User: The target is a DUF4375 domain-containing protein from Actinoplanes: MTQALASQAAEVVWSRARADLGNGPGDRHLRALLLVHGIVTNCGPAHAAISCEPAELTVAAEACRYLGLDDLAALLLRLPDATGSDSAERLLDEEYYELVPDDATIRRAFEQRYATTPDDFEEITARRFPRYHTAEK

The starting antibody Fv, numbered sequentially along each chain, is: VH: QVQLVQSGAEVKKPGASVKVSCKASGYTFTSKYMQWVRQAPGQGLEWMGEIYPDTGSTEYTENFKDRVTMTRDTSTSTVYMELSSLRSEDTAVYYCARAIEEEFGLLIFDVWGQGTLVTVSS VL: DIQMTQSPSSLSASVGDRVTITCGASENIYFFLNWYQQKPGKAPKLLIYGANNLEDGVPSRFSGSGSGTDFTLTISSLQPEDFATYYCQNAYDFPLTFGQGTKVEIK

Advisor: All structures and binding outcomes here are computed predictions, not measurements.

User: For the first step, does heavy-chain F104Y/light-chain N52Q hold the target more firmly than the starting design does?

Advisor: Yes, more firmly in the prediction, so this becomes the reference, the best design so far. Heavy-chain Y104, in CDR-H3, keeps the old ring's contacts with L5, A6 and A9 on the target's first helix, plus a backbone hydrogen bond to target A126. Light-chain Q52, in CDR-L2, rests against target Q8 instead of hydrogen bonding to it, and heavy-chain E103 gains contact with target T2. These small changes don't clearly explain the gain.

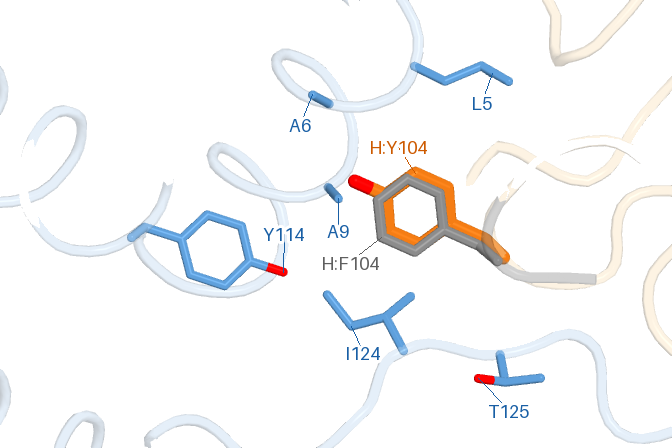
Heavy-chain F104Y near target L5, A6 and A9, with the old side chain gray, the new one orange and target residues blue. Only one of the repeated predictions is pictured each time, with dashes for its possible hydrogen bonds; a bond that most other predictions lack is treated as absent in the text.

User: What does heavy-chain L107R/light-chain F31I do to the strength of the complex?

Advisor: It is predicted to weaken it greatly, and no reliable binding arrangement emerges. In the reference, heavy-chain L107 lies against target R128, where another arginine could be repelled. Light-chain F31, in CDR-L1, spans target L5, Q8, A9, V12 and I124, a mostly nonpolar patch that isoleucine may cover poorly. Either could be responsible.

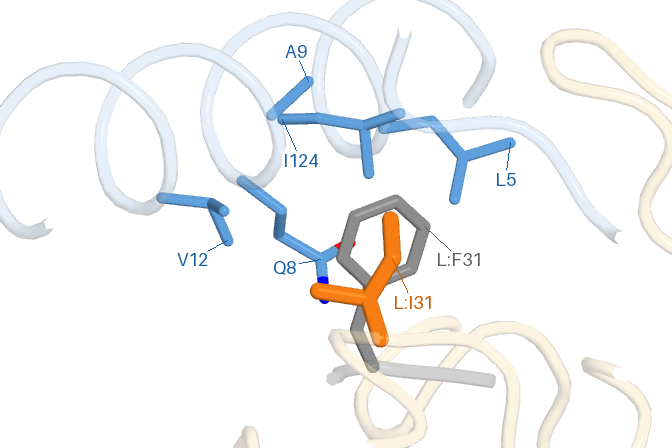
Light-chain F31I with target L5, Q8, A9, V12 and I124.

User: Rate heavy-chain E103T/light-chain F32A as a change to binding.

Advisor: Harmful, the modelling suggests. Heavy-chain T103 only grazes target T2, which the glutamate leaned on. Light-chain F32 covered target I124, T125 and A126, whereas alanine makes no lasting contact. Heavy-chain Y104 picks up target I124, apparently too little compensation.

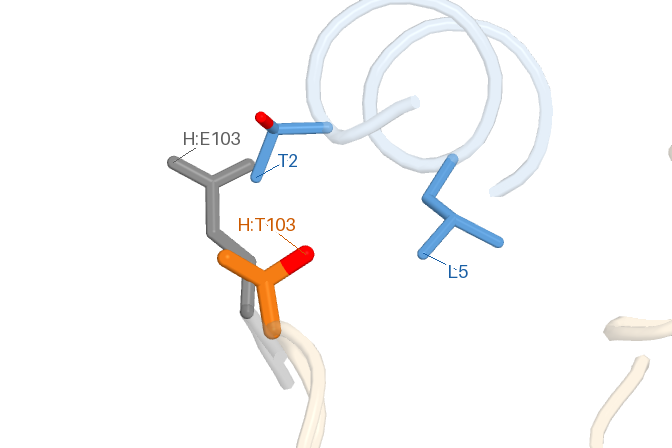
Heavy-chain E103T with target T2 and L5.

User: I'm curious whether light-chain D93E/F94W binds more firmly than the reference.

Advisor: No, about as firmly by prediction, so the reference stays. In CDR-L3, light-chain E93 preserves the salt bridge to target R127, while light-chain W94 trades target R128 and R131 for F129. Light-chain E27 loses its own bridge to target R127. Retaining charge and aromatic character may be what makes this tolerable.

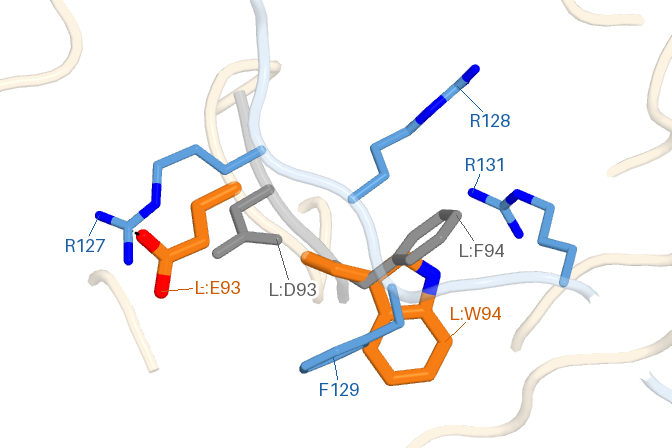
Light-chain D93E/F94W with target R127, R128, F129 and R131.

User: How does heavy-chain Y104L/L106Y affect the complex?

Advisor: It sharply weakens the modelled complex. Heavy-chain L104 reaches target I124 but gives up A6 and the backbone bond to A126. Heavy-chain Y106 hydrogen bonds to target Q8, abandoning the leucine's contact with L5. The binder repositions, and light-chain F31 loses target L5 and A9, so the new polar bond seems to come at the expense of nonpolar fit.

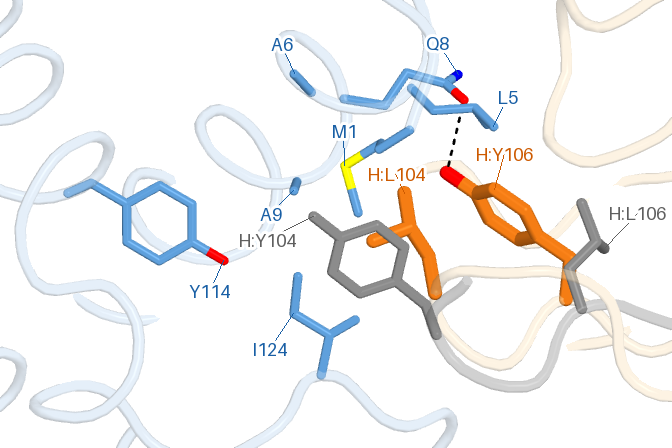
Heavy-chain Y104L/L106Y with target L5, A6, Q8, A9 and I124.

User: How would you rate light-chain G50P/D93E?

Advisor: Very harmful to predicted binding. The backbone of light-chain G50 hydrogen bonds to target Q8; proline, rigid and lacking an amide hydrogen, loses that bond and meets target L5. Heavy-chain L106 loses that same leucine. Light-chain E93 still pairs with target R127 and adds F129 and P130. Since D93E was tolerated in another pairing, proline is the likelier cause.

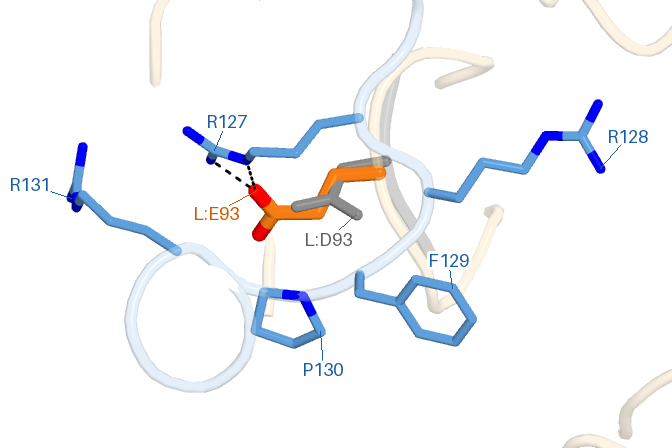
Light-chain D93E with target R127, F129 and P130.

User: Is the target held more firmly with heavy-chain G56Y/light-chain F31W?

Advisor: No, less firmly in the prediction. Heavy-chain G56, in CDR-H2, brushed target E136, and tyrosine finds no stable partner. Light-chain W31 keeps target Q8, A9, V12 and I124 but loses L5, so the larger ring may fit this patch less well.

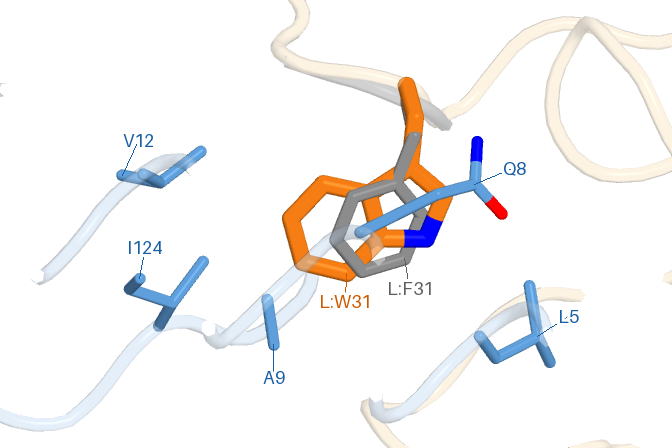
Light-chain F31W with target L5, Q8, A9, V12 and I124.

User: What does heavy-chain L106W/light-chain A91M do to binding strength?

Advisor: It lowers the computed strength considerably. Heavy-chain W106 extends beyond target L5 to Q8 and I124. Light-chain M91 makes a backbone hydrogen bond to target R128, where alanine only skimmed A126. But the binder settles differently: heavy-chain Y104 loses its bond to target A126, and light-chain F31 loses target L5. The added bulk probably displaces useful contacts.

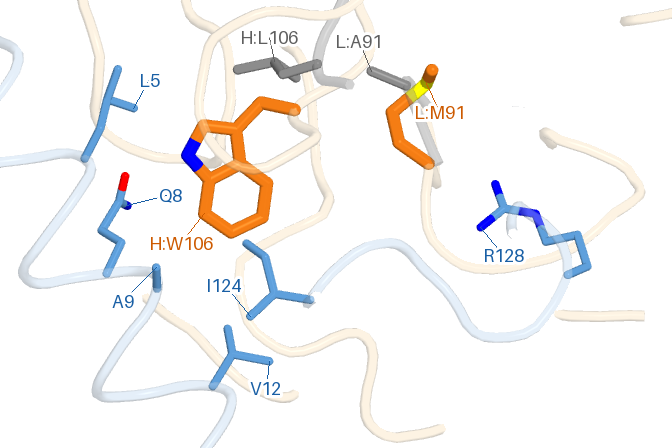
Heavy-chain L106W/light-chain A91M with target L5, Q8, I124 and R128.

User: Rate heavy-chain Y104F/light-chain L96F.

Advisor: Most likely neutral for predicted binding, and neither is kept. Heavy-chain F104 makes the same contacts as tyrosine, suggesting that the ring matters more than the hydroxyl. Light-chain F96 presses against target R128, which leucine hardly reached. That arginine gains a salt bridge to heavy-chain E50 but loses heavy-chain G105 and light-chain F94, plausibly an even trade.

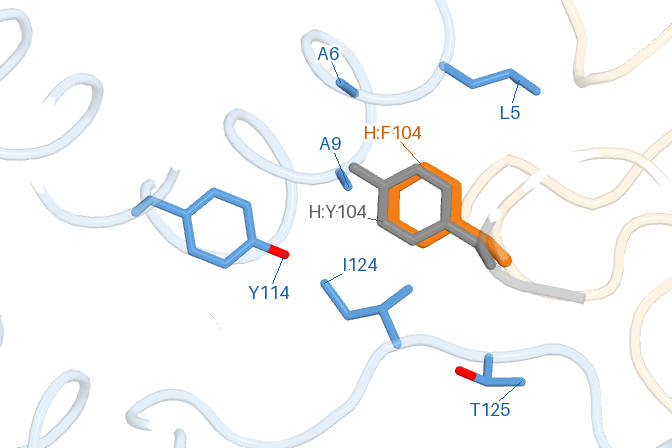
Heavy-chain Y104F with target L5, A6 and A9.

User: Does light-chain Y49I/Q52R give a firmer hold than the reference?

Advisor: Yes, the predicted hold is firmer, and both mutations enter the reference. Light-chain I49, a framework residue, touches target M1 as tyrosine did. Light-chain R52 stays against target Q8 and adds a salt bridge to E11 on the same helix. That charge pairing is an appealing explanation, though not isolated. Heavy-chain Y104 also gains a backbone hydrogen bond to target T125, and light-chain N53 reaches target M1.

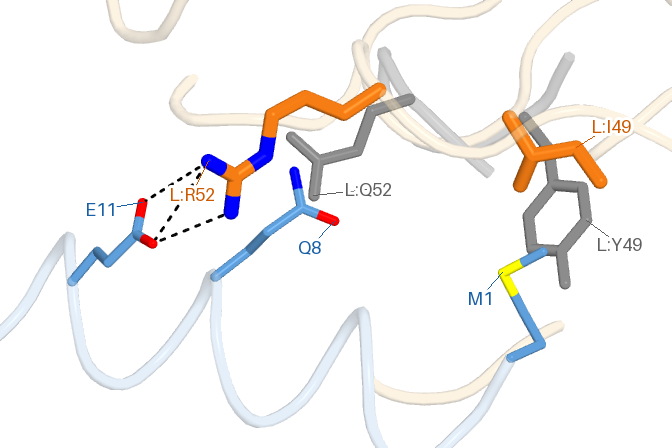
Light-chain Y49I/Q52R with target M1, Q8 and E11.

User: What happens to the complex with heavy-chain Y104D/G105V?

Advisor: It is expected to be far weaker. Heavy-chain D104 retains none of the tyrosine's contacts; a small charged group is a poor match for target L5, A6 and A9. Heavy-chain V105 loses the glycine's backbone hydrogen bond to target R128. The binder moves, and new contacts with target Y132 apparently cannot compensate.

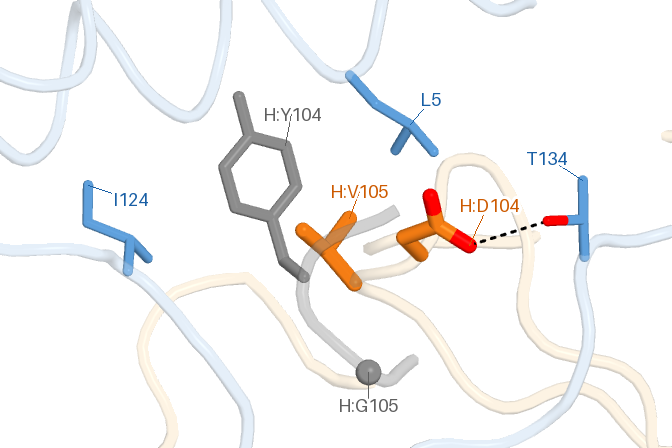
Heavy-chain Y104D/G105V with target L5, I124 and T134, the old binder overlaid on the new pose.

User: What is your rating of heavy-chain E102Y/G105L?

Advisor: Harmful, going by the prediction. Heavy-chain Y102 settles against target L5, which glutamate only grazed. Heavy-chain L105 meets target L5 and T125 but forfeits the bond to R128. In the altered arrangement, heavy-chain Y104 loses target L5, A6 and A9, as though its enlarged neighbours crowd it out.

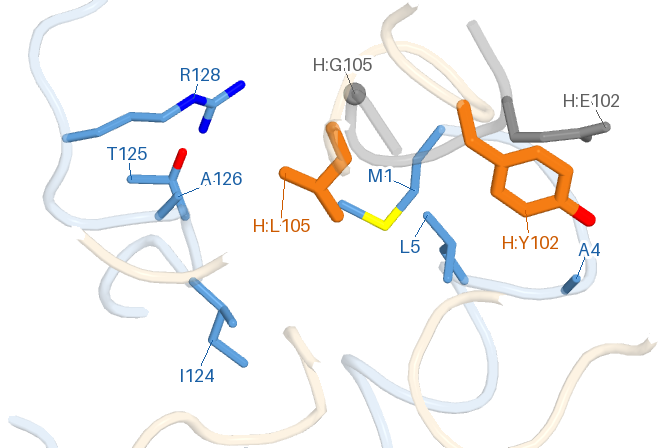
Heavy-chain E102Y/G105L with target L5, T125 and R128.

User: I'd like to know whether heavy-chain T58L/light-chain Y92I binds more firmly than the reference.

Advisor: Yes, more firmly as modelled, making this the new reference. Heavy-chain T58, in CDR-H2, had no consistent partner; leucine lies along target Y132, H133 and T134 and bonds backbone to backbone with Y132. Heavy-chain G56, E59 and Y60 also gain contacts along this tail. Light-chain I92 loses target A126 but keeps its side-chain contact and backbone bond with R127. Engaging the tail probably helps, although either mutation could contribute.

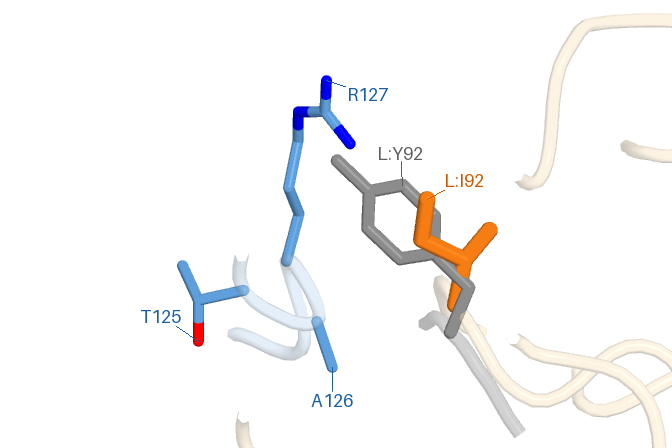
Light-chain Y92I with target T125, A126 and R127.

User: What does heavy-chain E59S/Y104N do to the strength of the complex?

Advisor: It weakens it in the prediction. Heavy-chain E59 touched target P130 and formed a salt bridge and hydrogen bond with R131; short, uncharged serine keeps none of these. Heavy-chain N104 retains the backbone bond to target A126 but leaves the helix. As the binder shifts, heavy-chain G56 and L58 lose their bonds to the tail, so both regions appear to suffer.

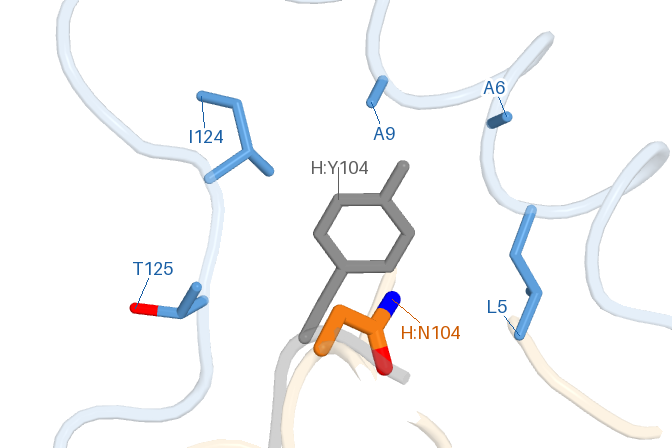
Heavy-chain Y104N with target L5, A6, A9 and T125.

User: Rate heavy-chain Y104K/L106I.

Advisor: Harmful to the computed binding. Heavy-chain K104 touches target T125 and keeps the bond to A126, but loses L5, A6 and A9. Heavy-chain I106, branched closer to its backbone than leucine, only skims target L5. Backbone bonding seems unable to substitute for nonpolar coverage of the helix.

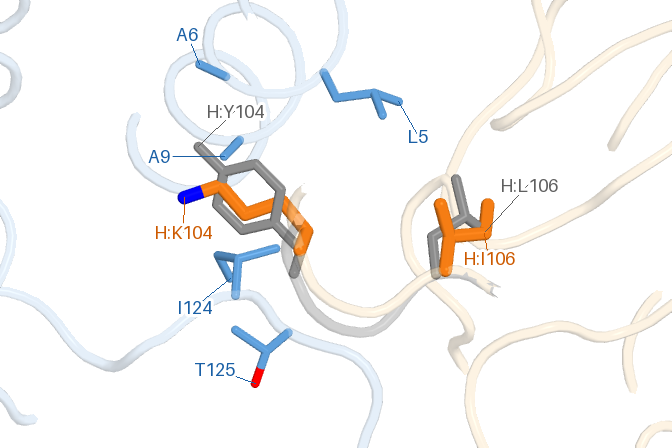
Heavy-chain Y104K/L106I with target L5, A6, A9 and T125.

User: Does heavy-chain G105F/light-chain R52D leave the target more firmly bound?

Advisor: No, it is predicted to be much less firmly bound. Heavy-chain F105 keeps the backbone bond to target R128, but its ring adds no contact. Light-chain D52 hydrogen bonds to target Q8 and loses the salt bridge to E11, which it may now repel. Some tail contacts also go, including the bridge from heavy-chain E62 to target R131.

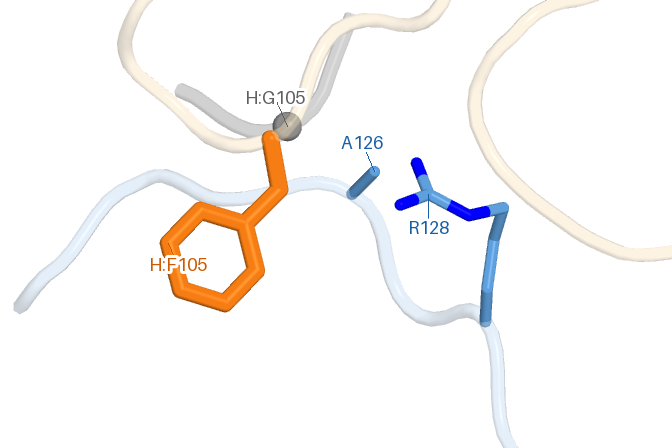
Heavy-chain G105F with target A126 and R128.

User: How does light-chain G50P/D93M change the strength of the complex?

Advisor: It severely weakens predicted binding, leaving no trustworthy arrangement to inspect. In the reference, light-chain G50 bonds to target Q8 and light-chain D93 lies against target R127. Methionine removes a negative charge beside that arginine, but proline is common to this step and an earlier large loss, making it a suspect again.

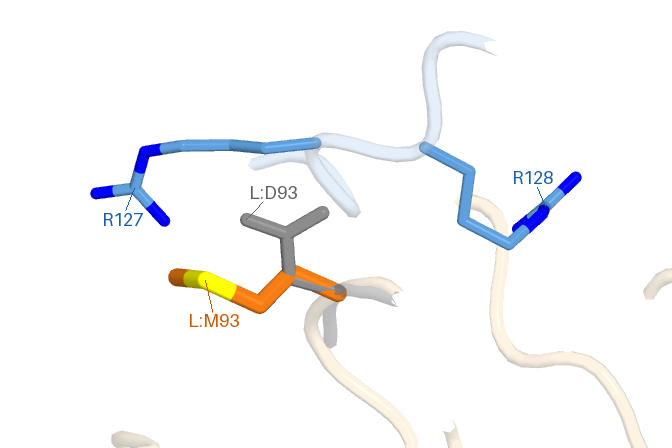
Light-chain D93M with target R127 and R128, the variant overlaid on the earlier design's pose.

User: Which design is best overall?

Advisor: The one carrying heavy-chain T58L/F104Y and light-chain Y49I/N52R/Y92I. It is predicted to bind far better than the start, with a confidently modelled interface: VH: QVQLVQSGAEVKKPGASVKVSCKASGYTFTSKYMQWVRQAPGQGLEWMGEIYPDTGSLEYTENFKDRVTMTRDTSTSTVYMELSSLRSEDTAVYYCARAIEEEYGLLIFDVWGQGTLVTVSS VL: DIQMTQSPSSLSASVGDRVTITCGASENIYFFLNWYQQKPGKAPKLLIIGARNLEDGVPSRFSGSGSGTDFTLTISSLQPEDFATYYCQNAIDFPLTFGQGTKVEIK

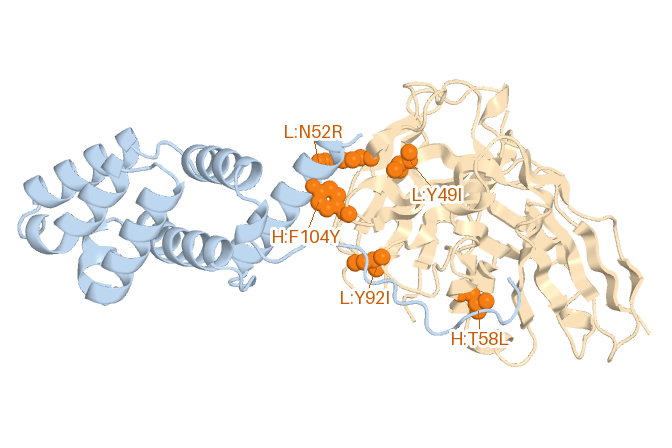
The final complex, with the target pale blue, the binder pale orange and side chains that differ from the start as orange spheres.

User: What does this target want from a binder?

Advisor: The predictions favor nonpolar coverage of its first helix and I124 to A126: tyrosine or phenylalanine at heavy-chain 104, leucine at heavy-chain 106, and phenylalanine at light-chain 31 and 32. They favor complementary charges too, with light-chain R52 facing target E11, heavy-chain E101 facing target R128, heavy-chain E59 and E62 facing target R131, and an acid at light-chain 93 beside target R127. Leucine at heavy-chain 58 accompanies backbone pairing with the target's tail, while light-chain 92 bonds through its backbone and needs no ring.

Because mutations came in pairs, individual preferences remain inferences. The predictions favor keeping glycine at heavy-chain 105 and light-chain 50, and avoiding nonaromatic residues at heavy-chain 104, large rings at heavy-chain 106, and like charges opposite target E11 or R128.